Reshaping a nanobody against a DUF3601 domain-containing protein

The starting design is a nanobody that sits against the strands and neighbouring loops of a DUF3601 domain-containing protein, holding on through CDR2 and CDR3. Every structure and binding outcome here is computed, not measured.

Target: MQQNNFNDIRIDTGKKIKKIFGNKIRGIEYYDVVEEAGHWSFKIGFFAYDYFYVVFTYELDIIGFSIEVGNGRLISVMNTHNCYSNTDMEAYIRRIVEELELRIPDKYLQTRGWL

Starting design: QVQLVESGGGLVQAGGSLTLSCVASGRTDSINVMGWFRQAPGKEREFVAAIMLIIGSTNYADSVKGRFTISRDDAKNTVYLQMNSLKPEETAVYYCAAKKGFYLSTEPEKYDYWGQGTQVTVSS

Modelled complex:
Amino acid sequence: MQQNNFNDIRIDTGKKIKKIFGNKIRGIEYYDVVEEAGHWSFKIGFFAYDYFYVVFTYELDIIGFSIEVGNGRLISVMNTHNCYSNTDMEAYIRRIVEELELRIPDKYLQTRGWL
Amino acid sequence: QVQLVESGGGLVQAGGSLTLSCVASGRTDSINVMGWFRQAPGKEREFVAAIMLIIGSTNYADSVKGRFTISRDDAKNTVYLQMNSLKPEETAVYYCAAKKGFYLSTEPEKYDYWGQGTQVTVSS
Repeated sequence: MQQNNFNDIRIDTGKKIKKIFGNKIRGIEYYDVVEEAGHWSFKIGFFAYDYFYVVFTYELDIIGFSIEVGNGRLISVMNTHNCYSNTDMEAYIRRIVEELELRIPDKYLQTRGWL
Repeated sequence: QVQLVESGGGLVQAGGSLTLSCVASGRTDSINVMGWFRQAPGKEREFVAAIMLIIGSTNYADSVKGRFTISRDDAKNTVYLQMNSLKPEETAVYYCAAKKGFYLSTEPEKYDYWGQGTQVTVSS
């Protein structure tokens, strides 16, 4: 995989997360970037709804969103196995928004103007 | 800018306990993680613990898990490090640090603000 293509995936994914979540998230950070022969991975972390720390993981075309529950432990937002190359990323991220909001009390979302 | 002031360091016998405090002042609404690092003579600064101020999520170095506890006050401008079962190798200057982002990073270069440090000496 060419470095520009890998960096494009990372940057593009971050932009789509920012675009689709809007003001519901802050503090987008990239970490655990690995670029070794034939092994590419990265994480995008962000604070969502002032309620969850959420992590997007990309490893060798496999993607997923998880909620961080302390000490680096992650719980998947959706029990699906998606590949970046076969996923409509905007539709996928919009589904993640819905799934996260289902885990947050409606009154909390209303108080912050997100419902 | 944010200023960080540590307190609570001192001399303690091995197996003993200390509580460190760090008070943040200034533009504290701009920080979201506070943590502790330590530096023994001739060594690099190493991660001890961090806490996300809003939701209280924590991260600990493996060497201190189960013995140290990081916590925060209600105003989220003071953090504490309760250190139990202290070992002589934990003798070091302990530094408070803060960052604007939310990732509970173990890397010192990711932290934006630093205190002056407080000495902890654990005698055998």

Numbering is sequential along each chain, not by an antibody scheme. In CDR2, Met52, Ile54 and Ile55 gather around the target's Phe47. In CDR3, Lys99 forms a salt bridge with target Glu29, Phe102 lies over target Phe47 and Tyr53, and Tyr103 rests on target Tyr31. Each trial mutates the binder and is compared with the reference, the best design so far.

Trial 1. Is complex formation favoured or disfavoured by V33T? Prediction: neither; it is about the same. This CDR1 position makes no steady target contact as valine or threonine, so the added hydroxyl has little to act on. The reference stays.

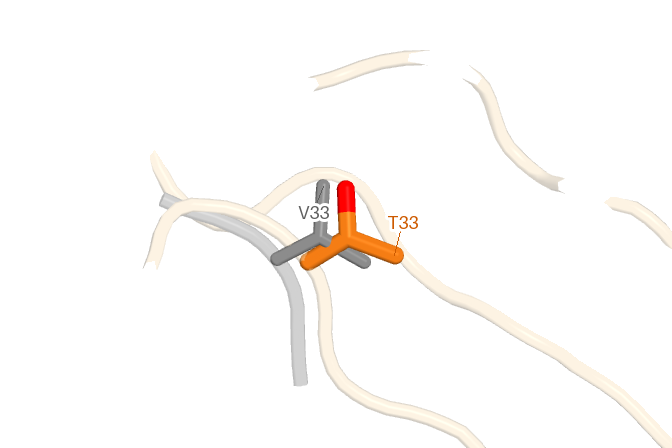
V33T, with no target residue close enough to draw; close-ups show old side chains in gray, new ones in orange and target residues in blue. Throughout, dashed lines are the polar contacts of just the one model drawn; the text goes by what most predictions agree on, which may be fewer bonds.

Trial 2. Does M52I retain, exceed or fall short of the reference's binding? Prediction: it falls far short. Met52 lies against target Phe47 and Tyr53, whereas the isoleucine variant finds no reliable placement. These rings may need methionine's flexible, unbranched reach.

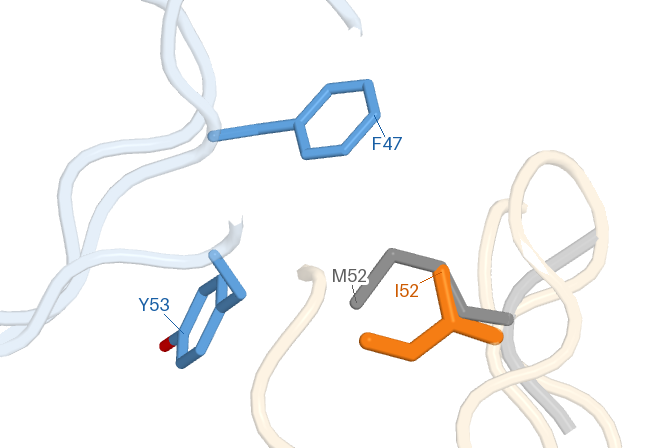
M52I beside target Phe47 and Tyr53.

Trial 3. In what direction, if any, would F102Y move binding? Prediction: downward. Tyrosine keeps phenylalanine's contacts with target Arg26, Gly27, Glu29, Phe47 and Tyr53, and adds a hydrogen bond to that arginine. The contacts do not explain the decline, but an extra bond evidently guarantees nothing.

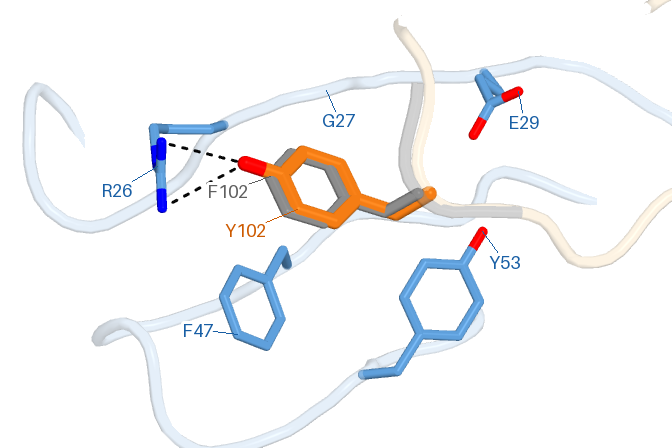
F102Y among target Arg26, Gly27, Glu29, Phe47 and Tyr53.

Trial 4. Does N32S/G101D leave binding intact? Prediction: no, it impairs it severely. Asn32 in CDR1 grazes target Arg26, and Gly101 in CDR3 grazes target Glu29; once both change, the complex has no dependable model. Aspartate might repel the glutamate, though neither mutation is tested alone.

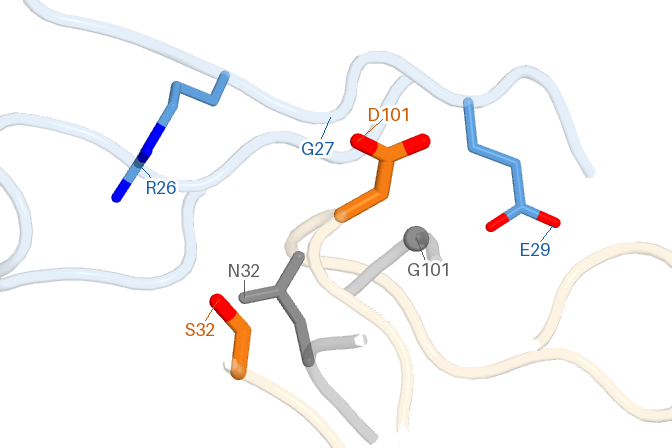
N32S/G101D near target Arg26, Gly27 and Glu29.

Trial 5. Can you tell whether M52Q/Y103P damages the interface? Prediction: yes, binding likely suffers greatly. No convincing arrangement emerges. Glutamine brings a polar amide to methionine's aromatic neighbours, while proline removes both the ring resting on target Tyr31 and the backbone NH available to target Glu29. Either could be responsible.

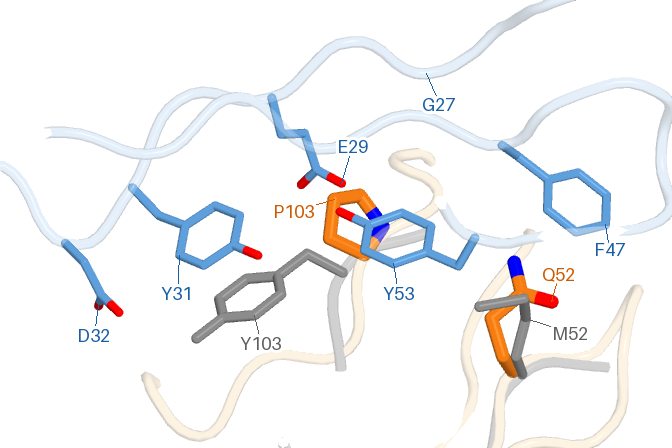
M52Q/Y103P laid onto the earlier pose, near target Glu29, Tyr31, Phe47 and Tyr53.

Trial 6. Does N59S favour or disfavour the complex? Prediction: it disfavours it. In CDR2, Asn59 has no steady target contact, while serine brushes target Asn71, and the binder's Ser57 gains a hydrogen bond to target Glu68. These gains leave the setback unexplained.

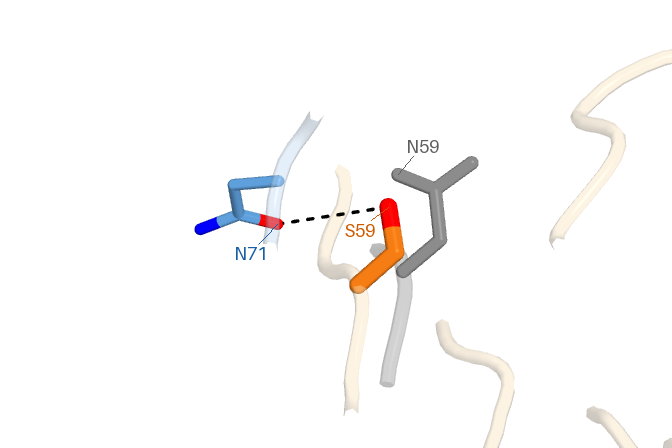
N59S beside target Asn71.

Trial 7. Does S57V match, exceed or fall short of the reference's binding? Prediction: it exceeds it. Ser57 in CDR2 has no lasting contact, but valine lightly touches the target strand at Glu68, Val69 and Gly70. A small nonpolar group may cover this edge better. S57V joins the reference.

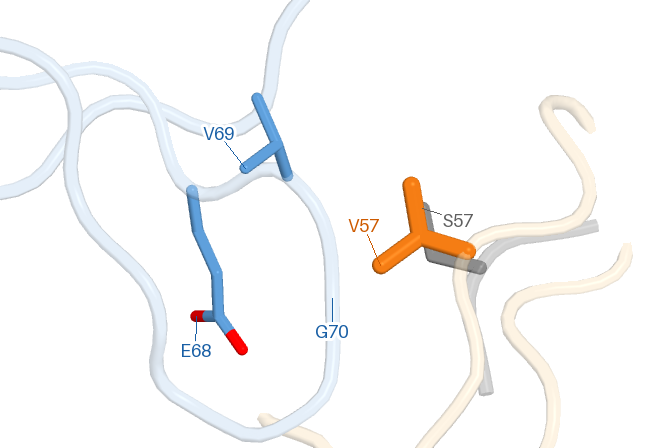
S57V beside target Glu68, Val69 and Gly70.

Trial 8. Which way, if any, would F102K move binding? Prediction: sharply downward. Phenylalanine covers target Phe47 and Tyr53, and with lysine the binder has no credible position. A long, positively charged chain probably sits poorly between those rings and target Arg26.

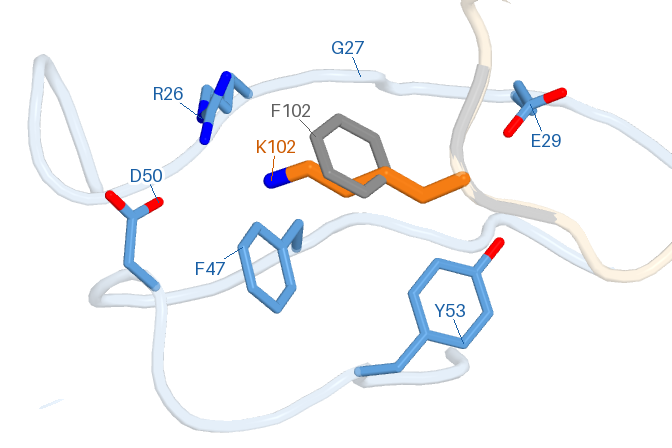
F102K laid onto the earlier pose, near target Arg26, Glu29, Phe47 and Tyr53.

Trial 9. Does binding survive N59T/Y103N intact? Prediction: no, it weakens. Threonine grazes target Gly72 as well as Asn71. Asn103 keeps tyrosine's backbone bond to target Glu29 and its contact with target Tyr31. An amide may cover that tyrosine less well than a ring, but the mutations cannot be judged separately.

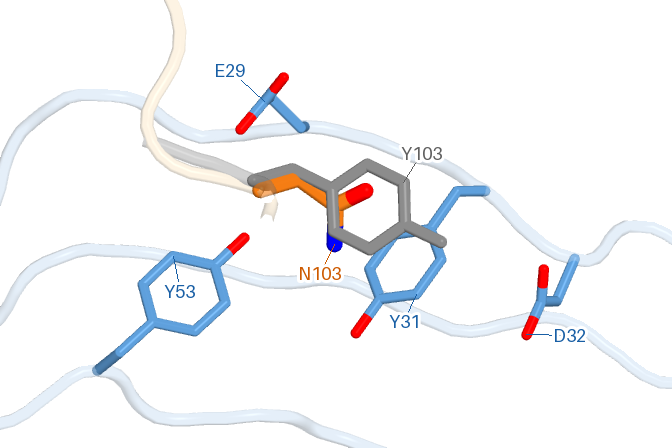
Y103N near target Glu29, Tyr31, Asp32 and Tyr53.

Trial 10. Would Y103F damage the interface? Prediction: yes, binding likely suffers badly. Only a hydroxyl goes, yet the pose that held this ring against target Tyr31 is no longer trustworthy. The hydroxyl has no identified bonding partner, so a need for polarity here is only an inference.

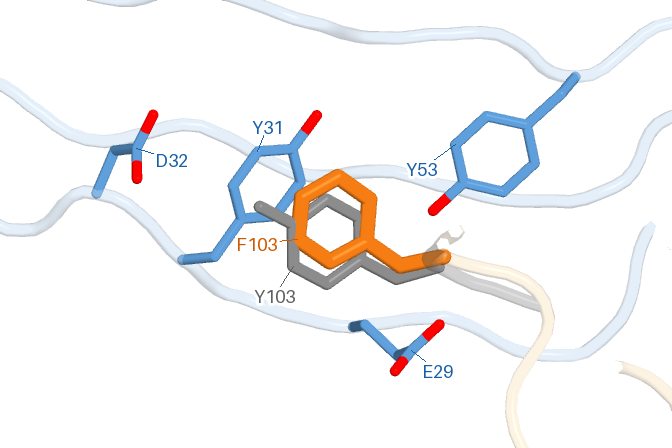
Y103F near target Glu29, Tyr31, Asp32 and Tyr53.

Trial 11. Is complex formation favoured or disfavoured by Y103H? Prediction: favoured. Histidine preserves the backbone bond to target Glu29 and the packing on target Tyr31, so the contacts alone give no reason. A compact polar ring may suit a spot flanked by aromatic and acidic residues. Y103H is carried forward.

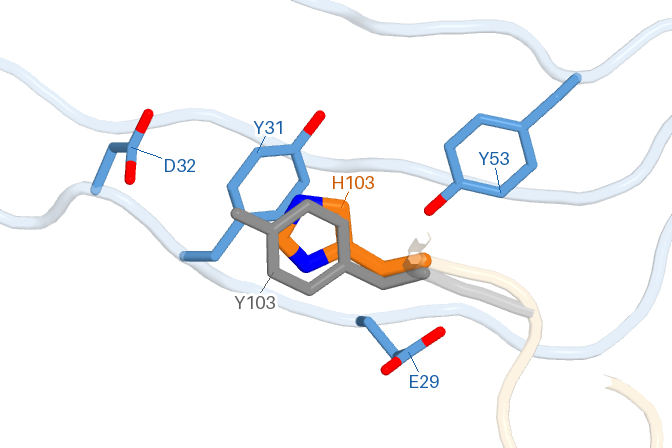
Y103H near target Glu29, Tyr31, Asp32 and Tyr53.

Trial 12. Does N59L/F102S retain, exceed or fall short of the reference's binding? Prediction: it exceeds it. Leucine packs against target Asn71, which asparagine only skimmed. Ser102 gives up phenylalanine's contact with target Arg26, keeps the others, and adds hydrogen bonds to target Tyr53 and the backbone of target Gly27.

The binder's Asn32 now reaches target Phe47, and its Ile54 reaches target Arg26 and Asp50, although its Tyr60 loses a backbone bond to target Asn71. Removing a bulky ring may let the loops settle closer, but the credit belongs to the pair. Both mutations enter the reference.

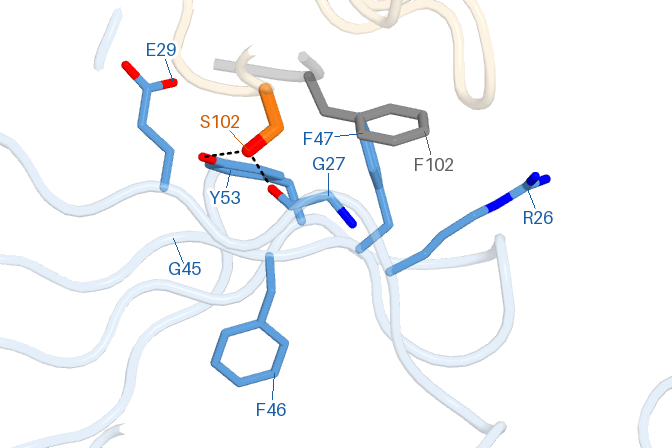
F102S among target Arg26, Gly27, Glu29, Phe47 and Tyr53.

Trial 13. In what direction, if any, would M52F/S102G move binding? Prediction: steeply downward. Phe52 keeps methionine's partners and reaches target Glu68, but Gly102 retains only the backbone bond to target Glu29. Despite some new contacts elsewhere, the binder's Ile54 leaves target Arg26 and Phe47. Added bulk at 52, the missing serine side chain, or both may unsettle the fit.

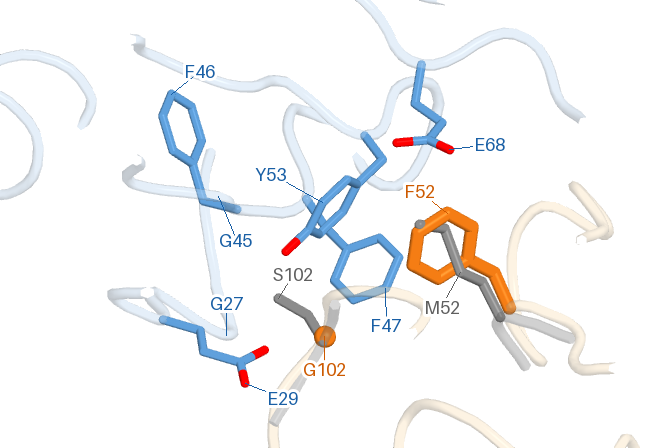
M52F/S102G near target Gly27, Glu29, Phe47, Tyr53 and Glu68.

Trial 14. Does S102F/H103Y leave binding intact? Prediction: no, it impairs it greatly. Restoring the original rings removes the hydrogen bonds from these positions to target Gly27 and Tyr53. The contacts that the binder's Asn32 and Ile54 gained in trial 12 also vanish. Leu59 is still present, so it cannot sustain that arrangement alone.

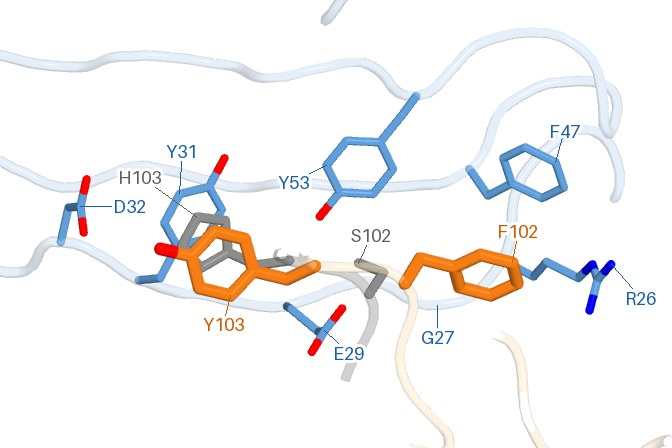
S102F/H103Y near target Arg26, Gly27, Glu29, Tyr31, Phe47 and Tyr53.

Trial 15. Can you tell whether I54L/I55M harms the interface? Prediction: yes, binding likely drops a long way. Leu54 keeps target Phe47 but loses target Arg26 and Asp50. Met55 loses target Tyr53, as does the hydroxyl of the binder's Ser102. Both replacements are hydrophobic, which suggests that shape matters at one or both CDR2 positions.

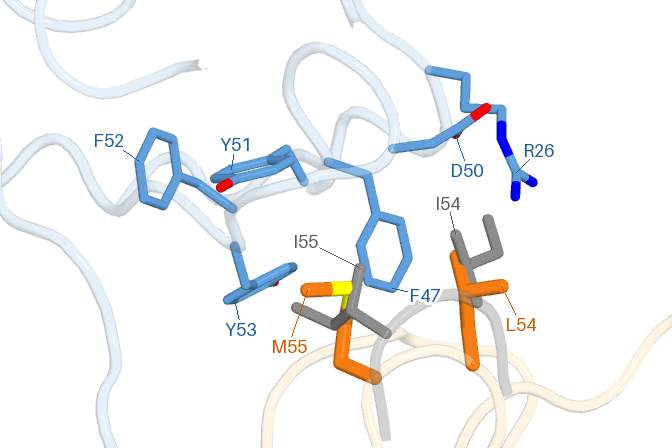
I54L/I55M near target Arg26, Phe47, Asp50, Tyr51, Phe52 and Tyr53.

Trial 16. Does I55Y favour or disfavour the complex? Prediction: it strongly disfavours it. Tyrosine bonds to the backbone of target Glu68 but abandons isoleucine's contacts with target Asp50 and Tyr51. CDR1 gains bonds to target Arg26, while the binder's Thr58 and Leu59 release target Asn71 and its Ser102 loses the bond to target Tyr53. The larger ring seems to shift the whole binder.

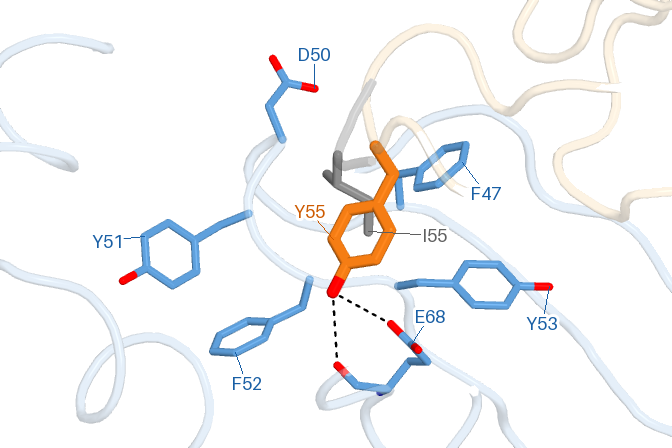
I55Y near target Phe47, Asp50, Tyr51, Phe52, Tyr53 and Glu68.

Trial 17. Does T58A retain, exceed or fall short of the reference's binding? Prediction: it roughly retains it. This CDR2 residue bonds to target Asn71 backbone to backbone, which alanine does too, so the side chain appears dispensable. The reference keeps threonine.

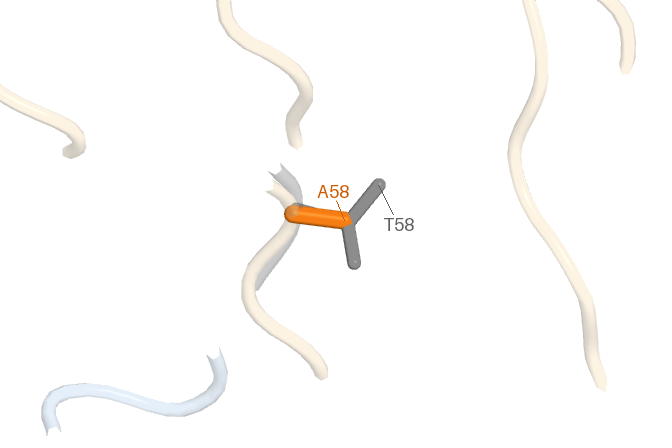
T58A, with no target residue close enough to draw.

Trial 18. Which way, if any, would M52F/L59F move binding? Prediction: far downward. Rigid rings replace methionine against target Phe47 and Tyr53 and leucine against target Asn71, and the placement becomes uncertain. Crowding is plausible, though M52F is never tried alone.

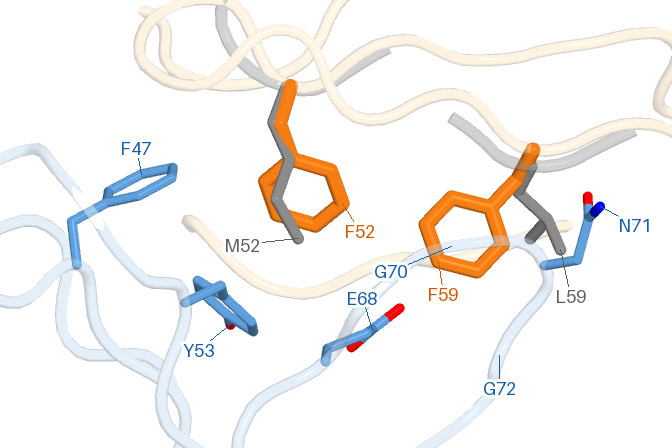
M52F/L59F laid onto the earlier pose, near target Phe47, Tyr53, Glu68 and Asn71.

Trial 19. Does I55Y/K99T leave binding intact? Prediction: no, it impairs it heavily. No reliable complex is modelled. Threonine cannot replace lysine's salt bridge to target Glu29, but I55Y is already costly alone, so the bridge's worth remains unknown.

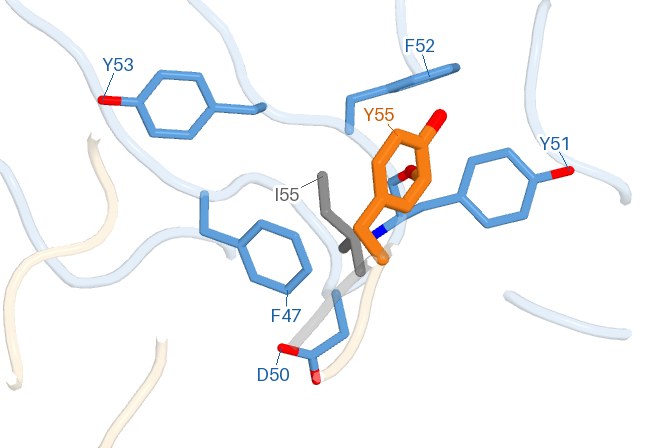
I55Y near target Phe47, Asp50, Tyr51, Phe52 and Tyr53.

The best design is the reference from trial 12, carrying S57V/N59L/F102S/Y103H. It is predicted to bind far better than the start, with a confidently modelled interface.

Final design: QVQLVESGGGLVQAGGSLTLSCVASGRTDSINVMGWFRQAPGKEREFVAAIMLIIGVTLYADSVKGRFTISRDDAKNTVYLQMNSLKPEETAVYYCAAKKGSHLSTEPEKYDYWGQGTQVTVSS

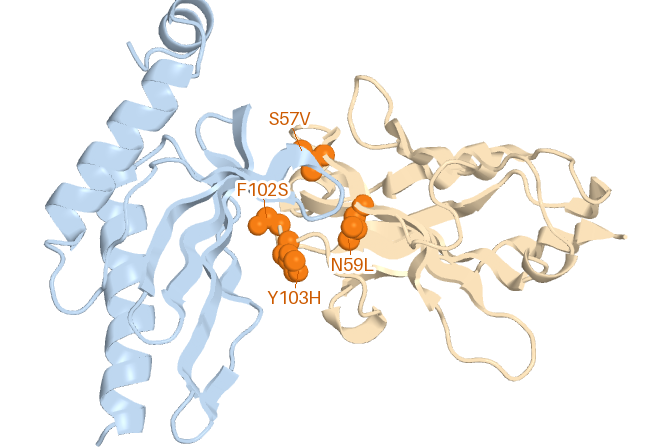
The final complex, with the target pale blue, the binder pale orange and side chains that differ from the start as orange spheres.

What does this target want? The predictions favour Met52, Ile54 and Ile55 on the aromatic patch around target Phe47 and Tyr53, with the binder's Asn32 alongside. They favour a small hydrophobic valine at 57 and a backbone bond from 58 to target Asn71. Leucine at 59 is favoured together with serine at 102, whose small polar side chain bonds near target Gly27 and Tyr53. Position 103 does best with histidine's polar ring against target Tyr31. Target Glu29 is held by Lys99's positive charge and the backbones of 102 and 103.

The predictions argue against isoleucine at 52, tyrosine at 55, serine at 59, lysine or tyrosine at 102, and phenylalanine at 103. More tentatively, they discourage added bulk at 52 and an acid at 101. Above all, they favour a close fit across both loops over any single extra hydrogen bond.